Antibody recognition of a bacterial glyoxalase-like domain

This site on a bacterial glyoxalase-like domain-containing protein mixes aromatic and aliphatic side chains with charges of both signs, spread over strands and loops. A binder has to cover the nonpolar surface while compensating any charged group it takes out of water.

Target: MPTHNQIDLVEFPVADDRGLRGARAFYESAFDWTFTDYGEYLDTSDSGTVAGFNAVADDHRQTMPMVVIYVDDLEAARSRVTDAGGTVLHDIYAFPGGRRFHFADPAGNELAVWSA

Starting antibody Fv: VH: EVQLVESGAEVKKPGSSVKVSCKASGDSFSTHAISWVRQAPGQGLEWMGGIIPKLDTTNYAQKFQGRVTITADESTSTAYMELSSLRSEDTAVYYCARAKLYVLHRQYYPRYMDVWGQGTTVTVSS VL: QSALTQPASVSGSLGQSVTISCTGSSSDIGGYYFVSWYQQHPGKAPNLMIYDTNRASGVSNRFSGSKSGNTASLTISGLQAEDEADYYCSSYTSSGKFVFGGGTKLTVL

A model of the two together, with the target as the first chain:
Amino acid sequence: MPTHNQIDLVEFPVADDRGLRGARAFYESAFDWTFTDYGEYLDTSDSGTVAGFNAVADDHRQTMPMVVIYVDDLEAARSRVTDAGGTVLHDIYAFPGGRRFHFADPAGNELAVWSA
Amino acid sequence: EVQLVESGAEVKKPGSSVKVSCKASGDSFSTHAISWVRQAPGQGLEWMGGIIPKLDTTNYAQKFQGRVTITADESTSTAYMELSSLRSEDTAVYYCARAKLYVLHRQYYPRYMDVWGQGTTVTVSS
Amino acid sequence: QSALTQPASVSGSLGQSVTISCTGSSSDIGGYYFVSWYQQHPGKAPNLMIYDTNRASGVSNRFSGSKSGNTASLTISGLQAEDEADYYCSSYTSSGKFVFGGGTKLTVL
Repeated sequence: MPTHNQIDLVEFPVADDRGLRGARAFYESAFDWTFTDYGEYLDTSDSGTVAGFNAVADDHRQTMPMVVIYVDDLEAARSRVTDAGGTVLHDIYAFPGGRRFHFADPAGNELAVWSA
Repeated sequence: EVQLVESGAEVKKPGSSVKVSCKASGDSFSTHAISWVRQAPGQGLEWMGGIIPKLDTTNYAQKFQGRVTITADESTSTAYMELSSLRSEDTAVYYCARAKLYVLHRQYYPRYMDVWGQGTTVTVSS
Repeated sequence: QSALTQPASVSGSLGQSVTISCTGSSSDIGGYYFVSWYQQHPGKAPNLMIYDTNRASGVSNRFSGSKSGNTASLTISGLQAEDEADYYCSSYTSSGKFVFGGGTKLTVL
């Protein structure tokens, strides 16, 4: 159960199925991680945090590993992000389980914020 | 590659139940969704529901809630759809289909159906 | 009860192009990119053609998918007789349930 204003997970972008297989092999070899294979998504089971590798193409795909923050009120969070000096990269869009937006913090890191 | 083979045609009386099987050959049965889609004569495709066998998680279309039960047996790579309280309008071809998953924030959804069974004709008549 | 609207029929001549539209019922799902397209010949199971904007394995490059706002489009160029079939789009409702469009019959003249 995600908590308001906290990191919910880390999402690793991967270009395609070949990249997923390569990432799996790499982290298994280098760090002894184990994975559950859902086809175009690998779920990590022992990385020490909630993480996944996502090969699903979409218009909002990030280019780097992305920290995802959960909030109770997505519009309020968007306002607070912009007021604090962040830049919206992908404005609020829907997905089957909720809504999210992406932003760049003042240092240029891309993050996502989501709500149910 | 994955193939889905469905059980044979059924003729049923109103008020009874039908259970259609869908056996997968090939890979990753448990980590994909198996969806059930029906098509009445001359009509369009209608999603009934699905299951993700590894998670034993089902999702049903509102129209069929309470009448449909979808199950899976990982040991035989077989999914089942049971439809109860049959009516004449349930006469249709029933397809099973393997769906690739959409995963976001640890939630799992069928995304698109890349492998389809051949269809099972169910006829409901007195 | 389809939340996705397709024209009931479209037609085109051999060698020409046709476009089939699929429009969502709500603008709040307008950023929704999970539209998929299926082809169904009479008496046969549907076949996946396009998922999002990608062609499924083995599908001719005459088939392409696109979307803009709440509308996805399937374009078939260089029409051939075997393209005559029913075409369905699929996506999610605003409540997160999977749904098919009503279907479009393509006639090749």

All structures, and every gain or loss in binding, are computed predictions that no measurement has confirmed. Antibody residues are marked heavy or light and numbered sequentially along each chain. Each round is compared with the working design, the best variant so far.

1. Heavy Y108→V, in CDR-H3, is computed to be favorable and enters the working design. The tyrosine lies against target Y38 and hydrogen-bonds to target D43; valine keeps only the Y38 contact. Meanwhile heavy K54 and L55 reach the same ring, and heavy T31 meets target G39. A smaller side chain may let the neighboring loops settle closer, outweighing the lost bond.

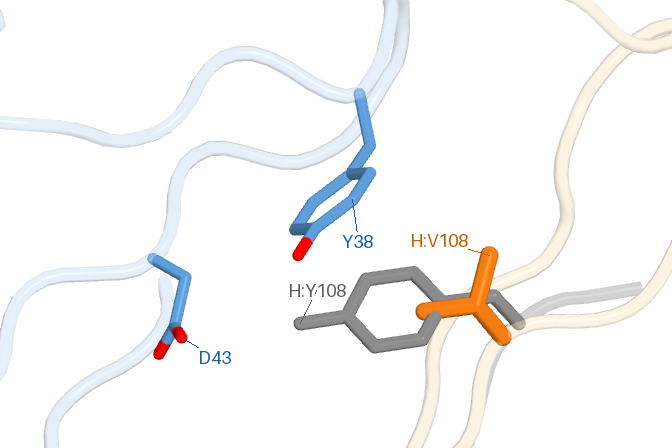
Heavy Y108→V beside target Y38 and D43, with the old side chain gray, the new one orange and target residues blue. The close-ups each come from a single predicted structure, whose polar contacts are dashed; the text goes by what most predictions agree on, which may be fewer bonds.

2. Heavy L101→F is computed to be strongly unfavorable and is dropped. This CDR-H3 leucine rests on target Y38, whereas the phenylalanine variant cannot be placed reliably on the target. The rigid ring may be too bulky, but there are no dependable contacts to show it.

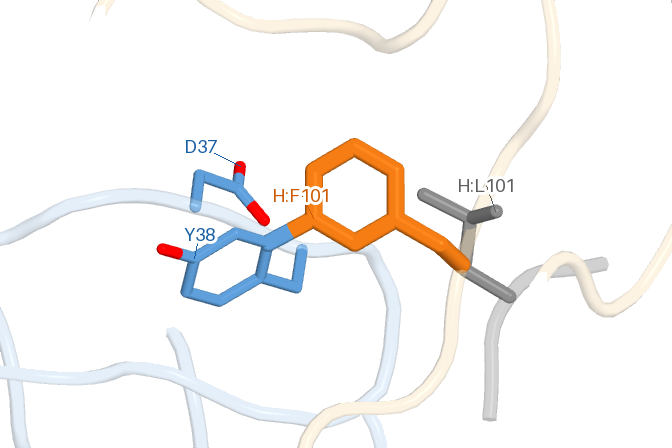
Heavy L101→F with target D37 and Y38.

3. For heavy K100→Y + light Y33→M, the computed effect is unfavorable, and neither is kept. Heavy position 100 has no stable target partner before or after. In CDR-L1, methionine retains the tyrosine's contacts with target F95 and P96 and adds A94, whose backbone now bonds to that of light Y32. However, heavy T31 and K54 lose contacts along target D37 to G39. The cost cannot be assigned to either mutation alone.

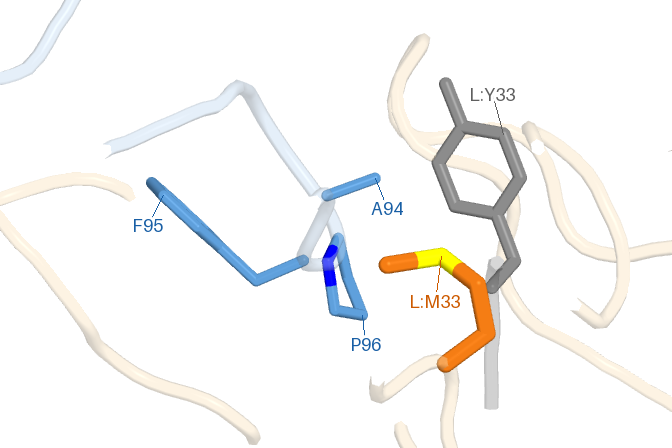
Light Y33→M with target A94, F95 and P96.

4. Heavy T31→D + heavy Y109→R is computed to be unfavorable, so the working design stands. In CDR-H1, aspartate still touches target Y38 and G39 but brings a negative charge near target D37. In CDR-H3, arginine holds target P96 but loses G97. Repulsion or reduced packing could be responsible, despite a new hydrogen bond from heavy K54 to the target D37 backbone.

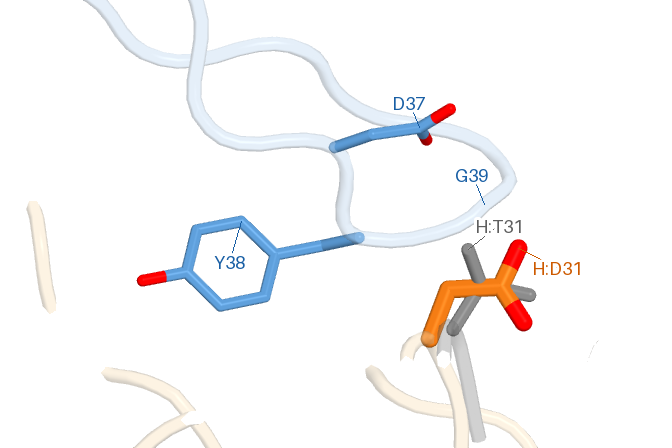
Heavy T31→D with target D37, Y38 and G39.

5. Heavy Q107→H is computed to be about neutral and is not adopted. Glutamine only grazes target G97 and W114, while histidine sits against both, and light Y32 gains contact with target F95. The added contact brings no evident predicted benefit.

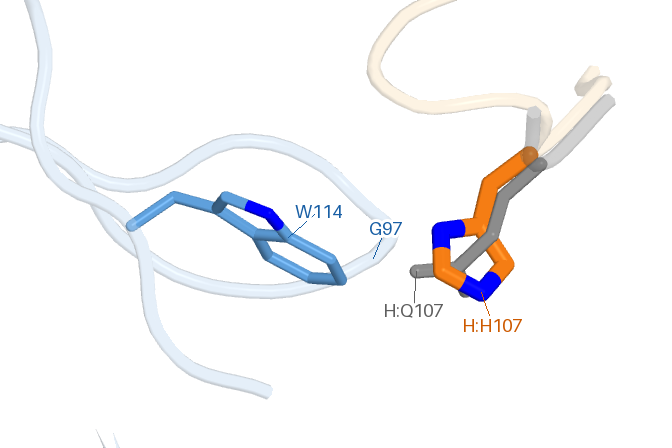
Heavy Q107→H with target G97 and W114.

6. Together, heavy H105→D + light Y33→K are computed to be favorable, and both are carried forward. The CDR-H3 histidine lies among target L9, V68, F95 and W114 and hydrogen-bonds to target R100. Aspartate gives up L9 and V68 but forms a salt bridge with R100, although it also approaches the like charge of target E11. Light K33 trades contact with target F95 and P96 for a salt bridge to target D58. Charge pairing plausibly drives the gain, but this round cannot apportion it.

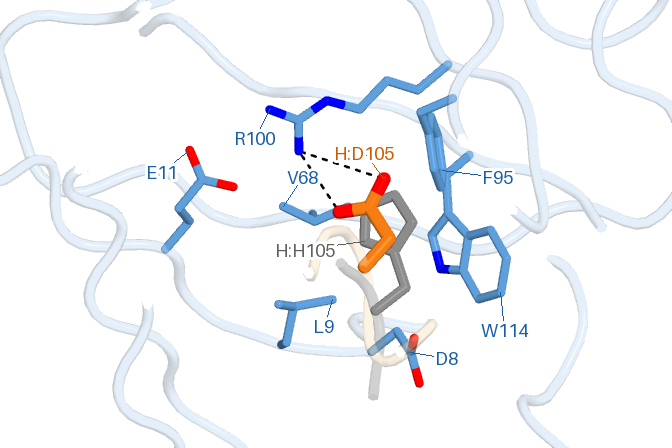
Heavy H105→D with target L9, E11, V68, F95, R100 and W114.

7. Light G96→K, in CDR-L3, is computed to be favorable and joins the working design. Glycine has no steady partner, and lysine merely brushes target G97, so direct contact explains little. The benefit may be indirect: heavy T31 gains target Y38 and G39, light Y32 gains target P96, and heavy D105 no longer crowds target E11. Heavy Y102 and Q107, however, lose target P96 and W114, respectively.

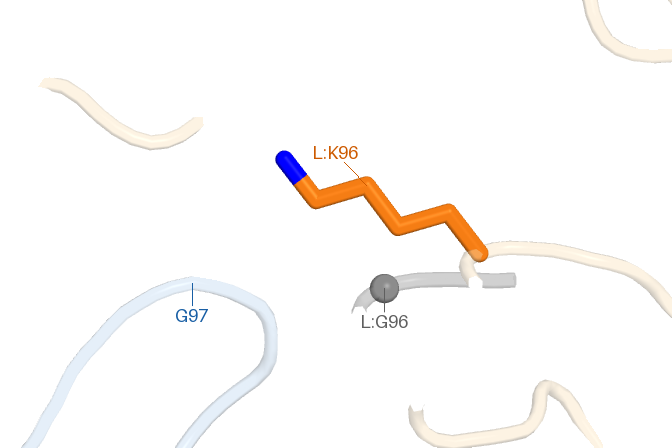
Light G96→K with target G97.

8. Heavy L104→W has a strongly unfavorable computed effect, and leucine stays. Leucine touches target F95, while tryptophan also extends to target D58, Y93 and R100. Heavy Q107 loses F95, and heavy L101 replaces heavy T31 in contact with target Y38. The large indole may displace its neighbors or disturb the surroundings of the R100 salt bridge.

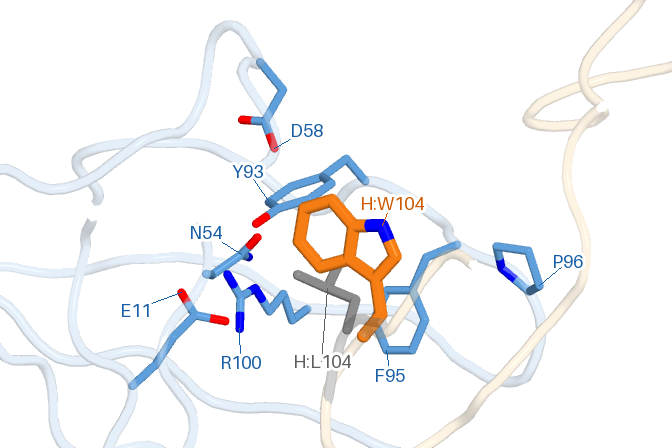
Heavy L104→W with target D58, Y93, F95, R100 and nearby residues.

9. Heavy D105→G is computed to be highly unfavorable and is discarded. Glycine loses the salt bridge to target R100 and scarcely reaches that residue, F95 or W114. The missing charge and packing probably both matter, and glycine may also loosen the loop.

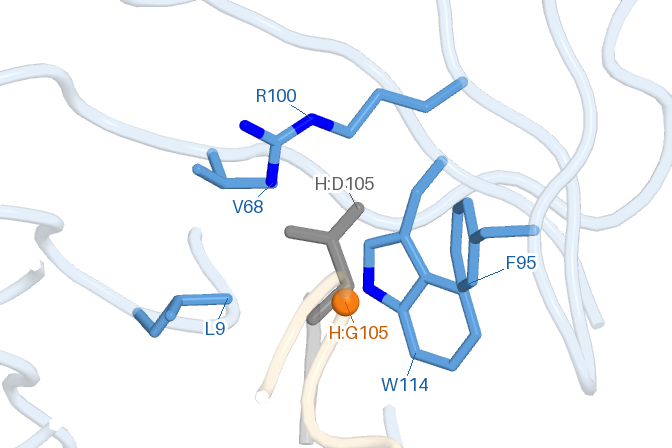
Heavy D105→G with target L9, V68, F95, R100 and W114.

10. The reversal heavy D105→H is computed to be strongly unfavorable, so aspartate remains. Histidine regains target L9 and V68 and hydrogen-bonds to target R100 and W114, with mixed contact changes elsewhere, but it forms no salt bridge. This isolates one mutation from round 6, in a later background, and suggests that pairing with R100 is worth more than wider nonpolar contact.

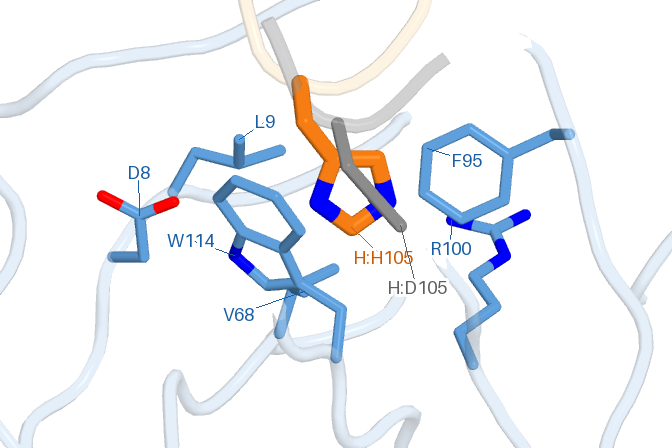
Heavy D105→H with target L9, V68, F95, R100 and W114.

11. With light Y32→M, computed binding is essentially unchanged, and tyrosine is retained. The ring lies along target A94, F95 and P96. Methionine instead meets target D58, H60 and Y93 and makes a backbone hydrogen bond with A94, while heavy Y102 bonds to D58. The two arrangements appear to be a roughly even trade.

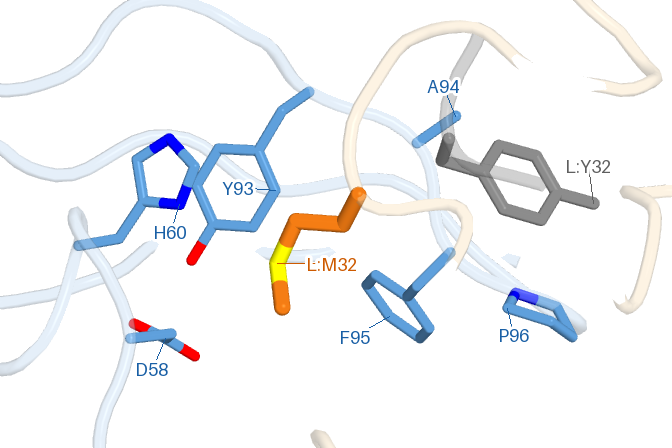
Light Y32→M with target D58, H60 and Y93 to P96.

12. Heavy R106→P is computed to be very unfavorable and is rejected. Arginine forms a salt bridge with target D8, hydrogen-bonds to its backbone and leans on target V50. The proline variant yields no trustworthy bound arrangement. Proline can supply neither polar interaction, and its constrained backbone may also distort CDR-H3.

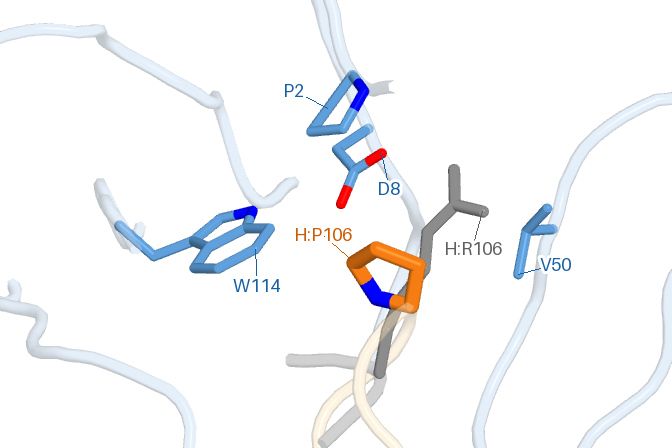
Heavy R106→P with target P2, D8, V50 and W114.

13. For heavy V108→H, the computed result is unfavorable, leaving valine in place. Histidine keeps the contact with target Y38 and adds a hydrogen bond to it. Yet heavy K54 loses target T36 and Y38, heavy T31 loses target G39, and heavy D105 again nears target E11. As in round 1, a compact aliphatic group seems to suit the surrounding loops better than a hydrogen-bonding ring.

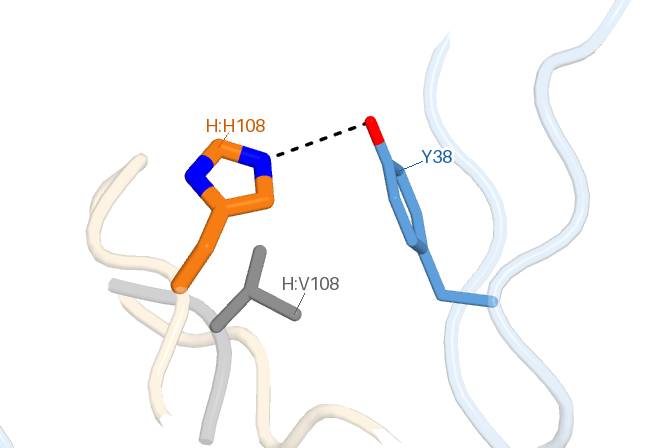
Heavy V108→H with target Y38.

14. Heavy L55→V, in CDR-H2, is computed to make little difference and is not carried forward. Both side chains touch target Y38, and no other contact changes. This position apparently accepts either branched hydrocarbon.

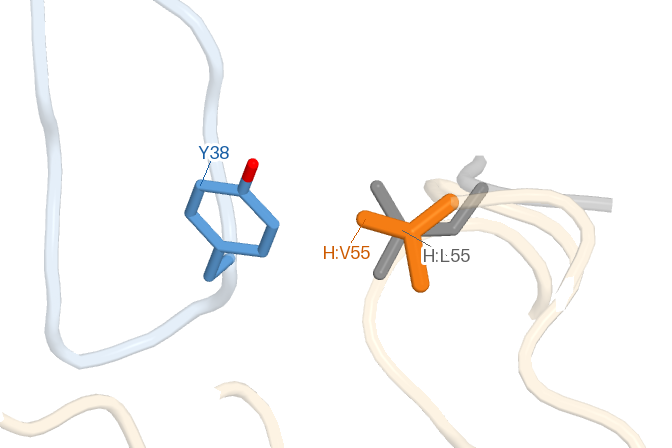
Heavy L55→V with target Y38.

15. Heavy D105→R is computed to be strongly unfavorable and is set aside. No reliable complex emerges, so the explanation rests on chemistry. Arginine would replace the acidic partner of target R100 with a like charge and put a longer side chain beside target F95 and W114.

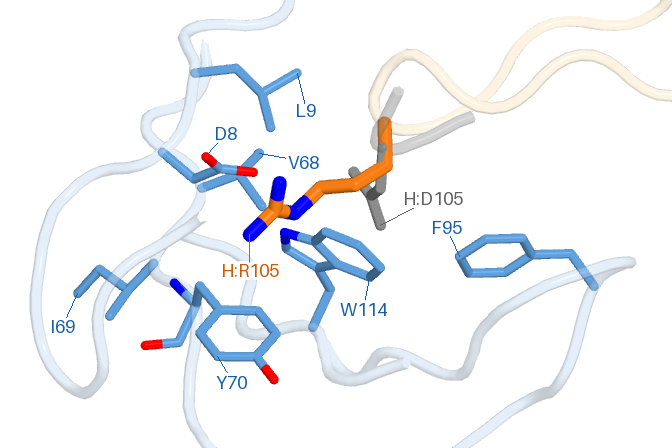
Heavy D105→R, laid onto the earlier design's pose, with target D8, L9, V68, I69, Y70, F95 and W114.

16. Light Y92→L is computed to be roughly neutral, and the working design is unchanged. Either CDR-L3 side chain covers target P96. With leucine, light F34 and K96 also reach that proline, and light S94 forms a backbone hydrogen bond with target G97. The contacts do not explain why these additions bring no predicted gain.

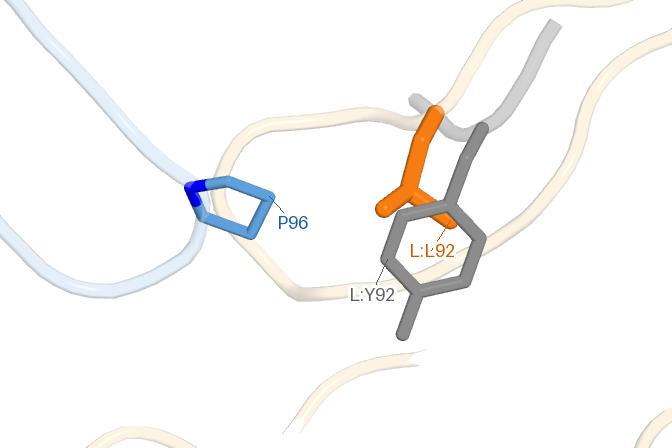
Light Y92→L with target P96.

The best design overall is that of round 7, carrying heavy Y108→V + heavy H105→D + light Y33→K + light G96→K. It is computed to be far more favorable than the start, with moderate confidence in the modelled interface.

Final design: VH: EVQLVESGAEVKKPGSSVKVSCKASGDSFSTHAISWVRQAPGQGLEWMGGIIPKLDTTNYAQKFQGRVTITADESTSTAYMELSSLRSEDTAVYYCARAKLYVLDRQVYPRYMDVWGQGTTVTVSS VL: QSALTQPASVSGSLGQSVTISCTGSSSDIGGYKFVSWYQQHPGKAPNLMIYDTNRASGVSNRFSGSKSGNTASLTISGLQAEDEADYYCSSYTSSKKFVFGGGTKLTVL

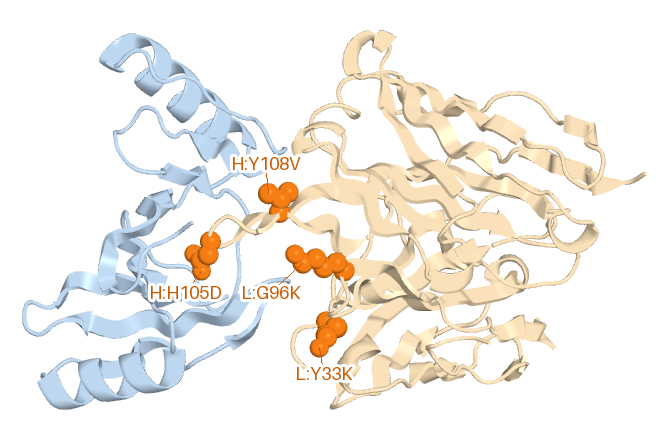
The whole final complex, with the target pale blue, the binder pale orange and side chains that differ from the start as orange spheres.

The predictions favor a binder whose CDR-H3 matches the charges on the target's strands: aspartate at heavy 105 for target R100, and arginine at heavy 106 for target D8, although the latter is compared only with proline. Around this pair they favor modest aliphatic side chains, with leucine at heavy 101, leucine at heavy 104 against target F95, and valine at heavy 108 against target Y38. Heavy T31, K54, L55 and V103 also gather around that tyrosine.

In the light chain, Y32 and Y92 cover the loop around target P96, and both tolerate the nonpolar replacement tried. Lysine is favored over glycine at light 96 for no clear structural reason. Light K33 is never tested alone, and its salt bridge is absent from the final model.

The predictions argue against bulky rings at heavy 101, 104 and 108, loss of the acid at heavy 105, and proline at heavy 106. An acid facing target D37 is also suspect. Extra contacts alone are a poor guide here, especially when they cost a charge pair or loosen the fit around target Y38.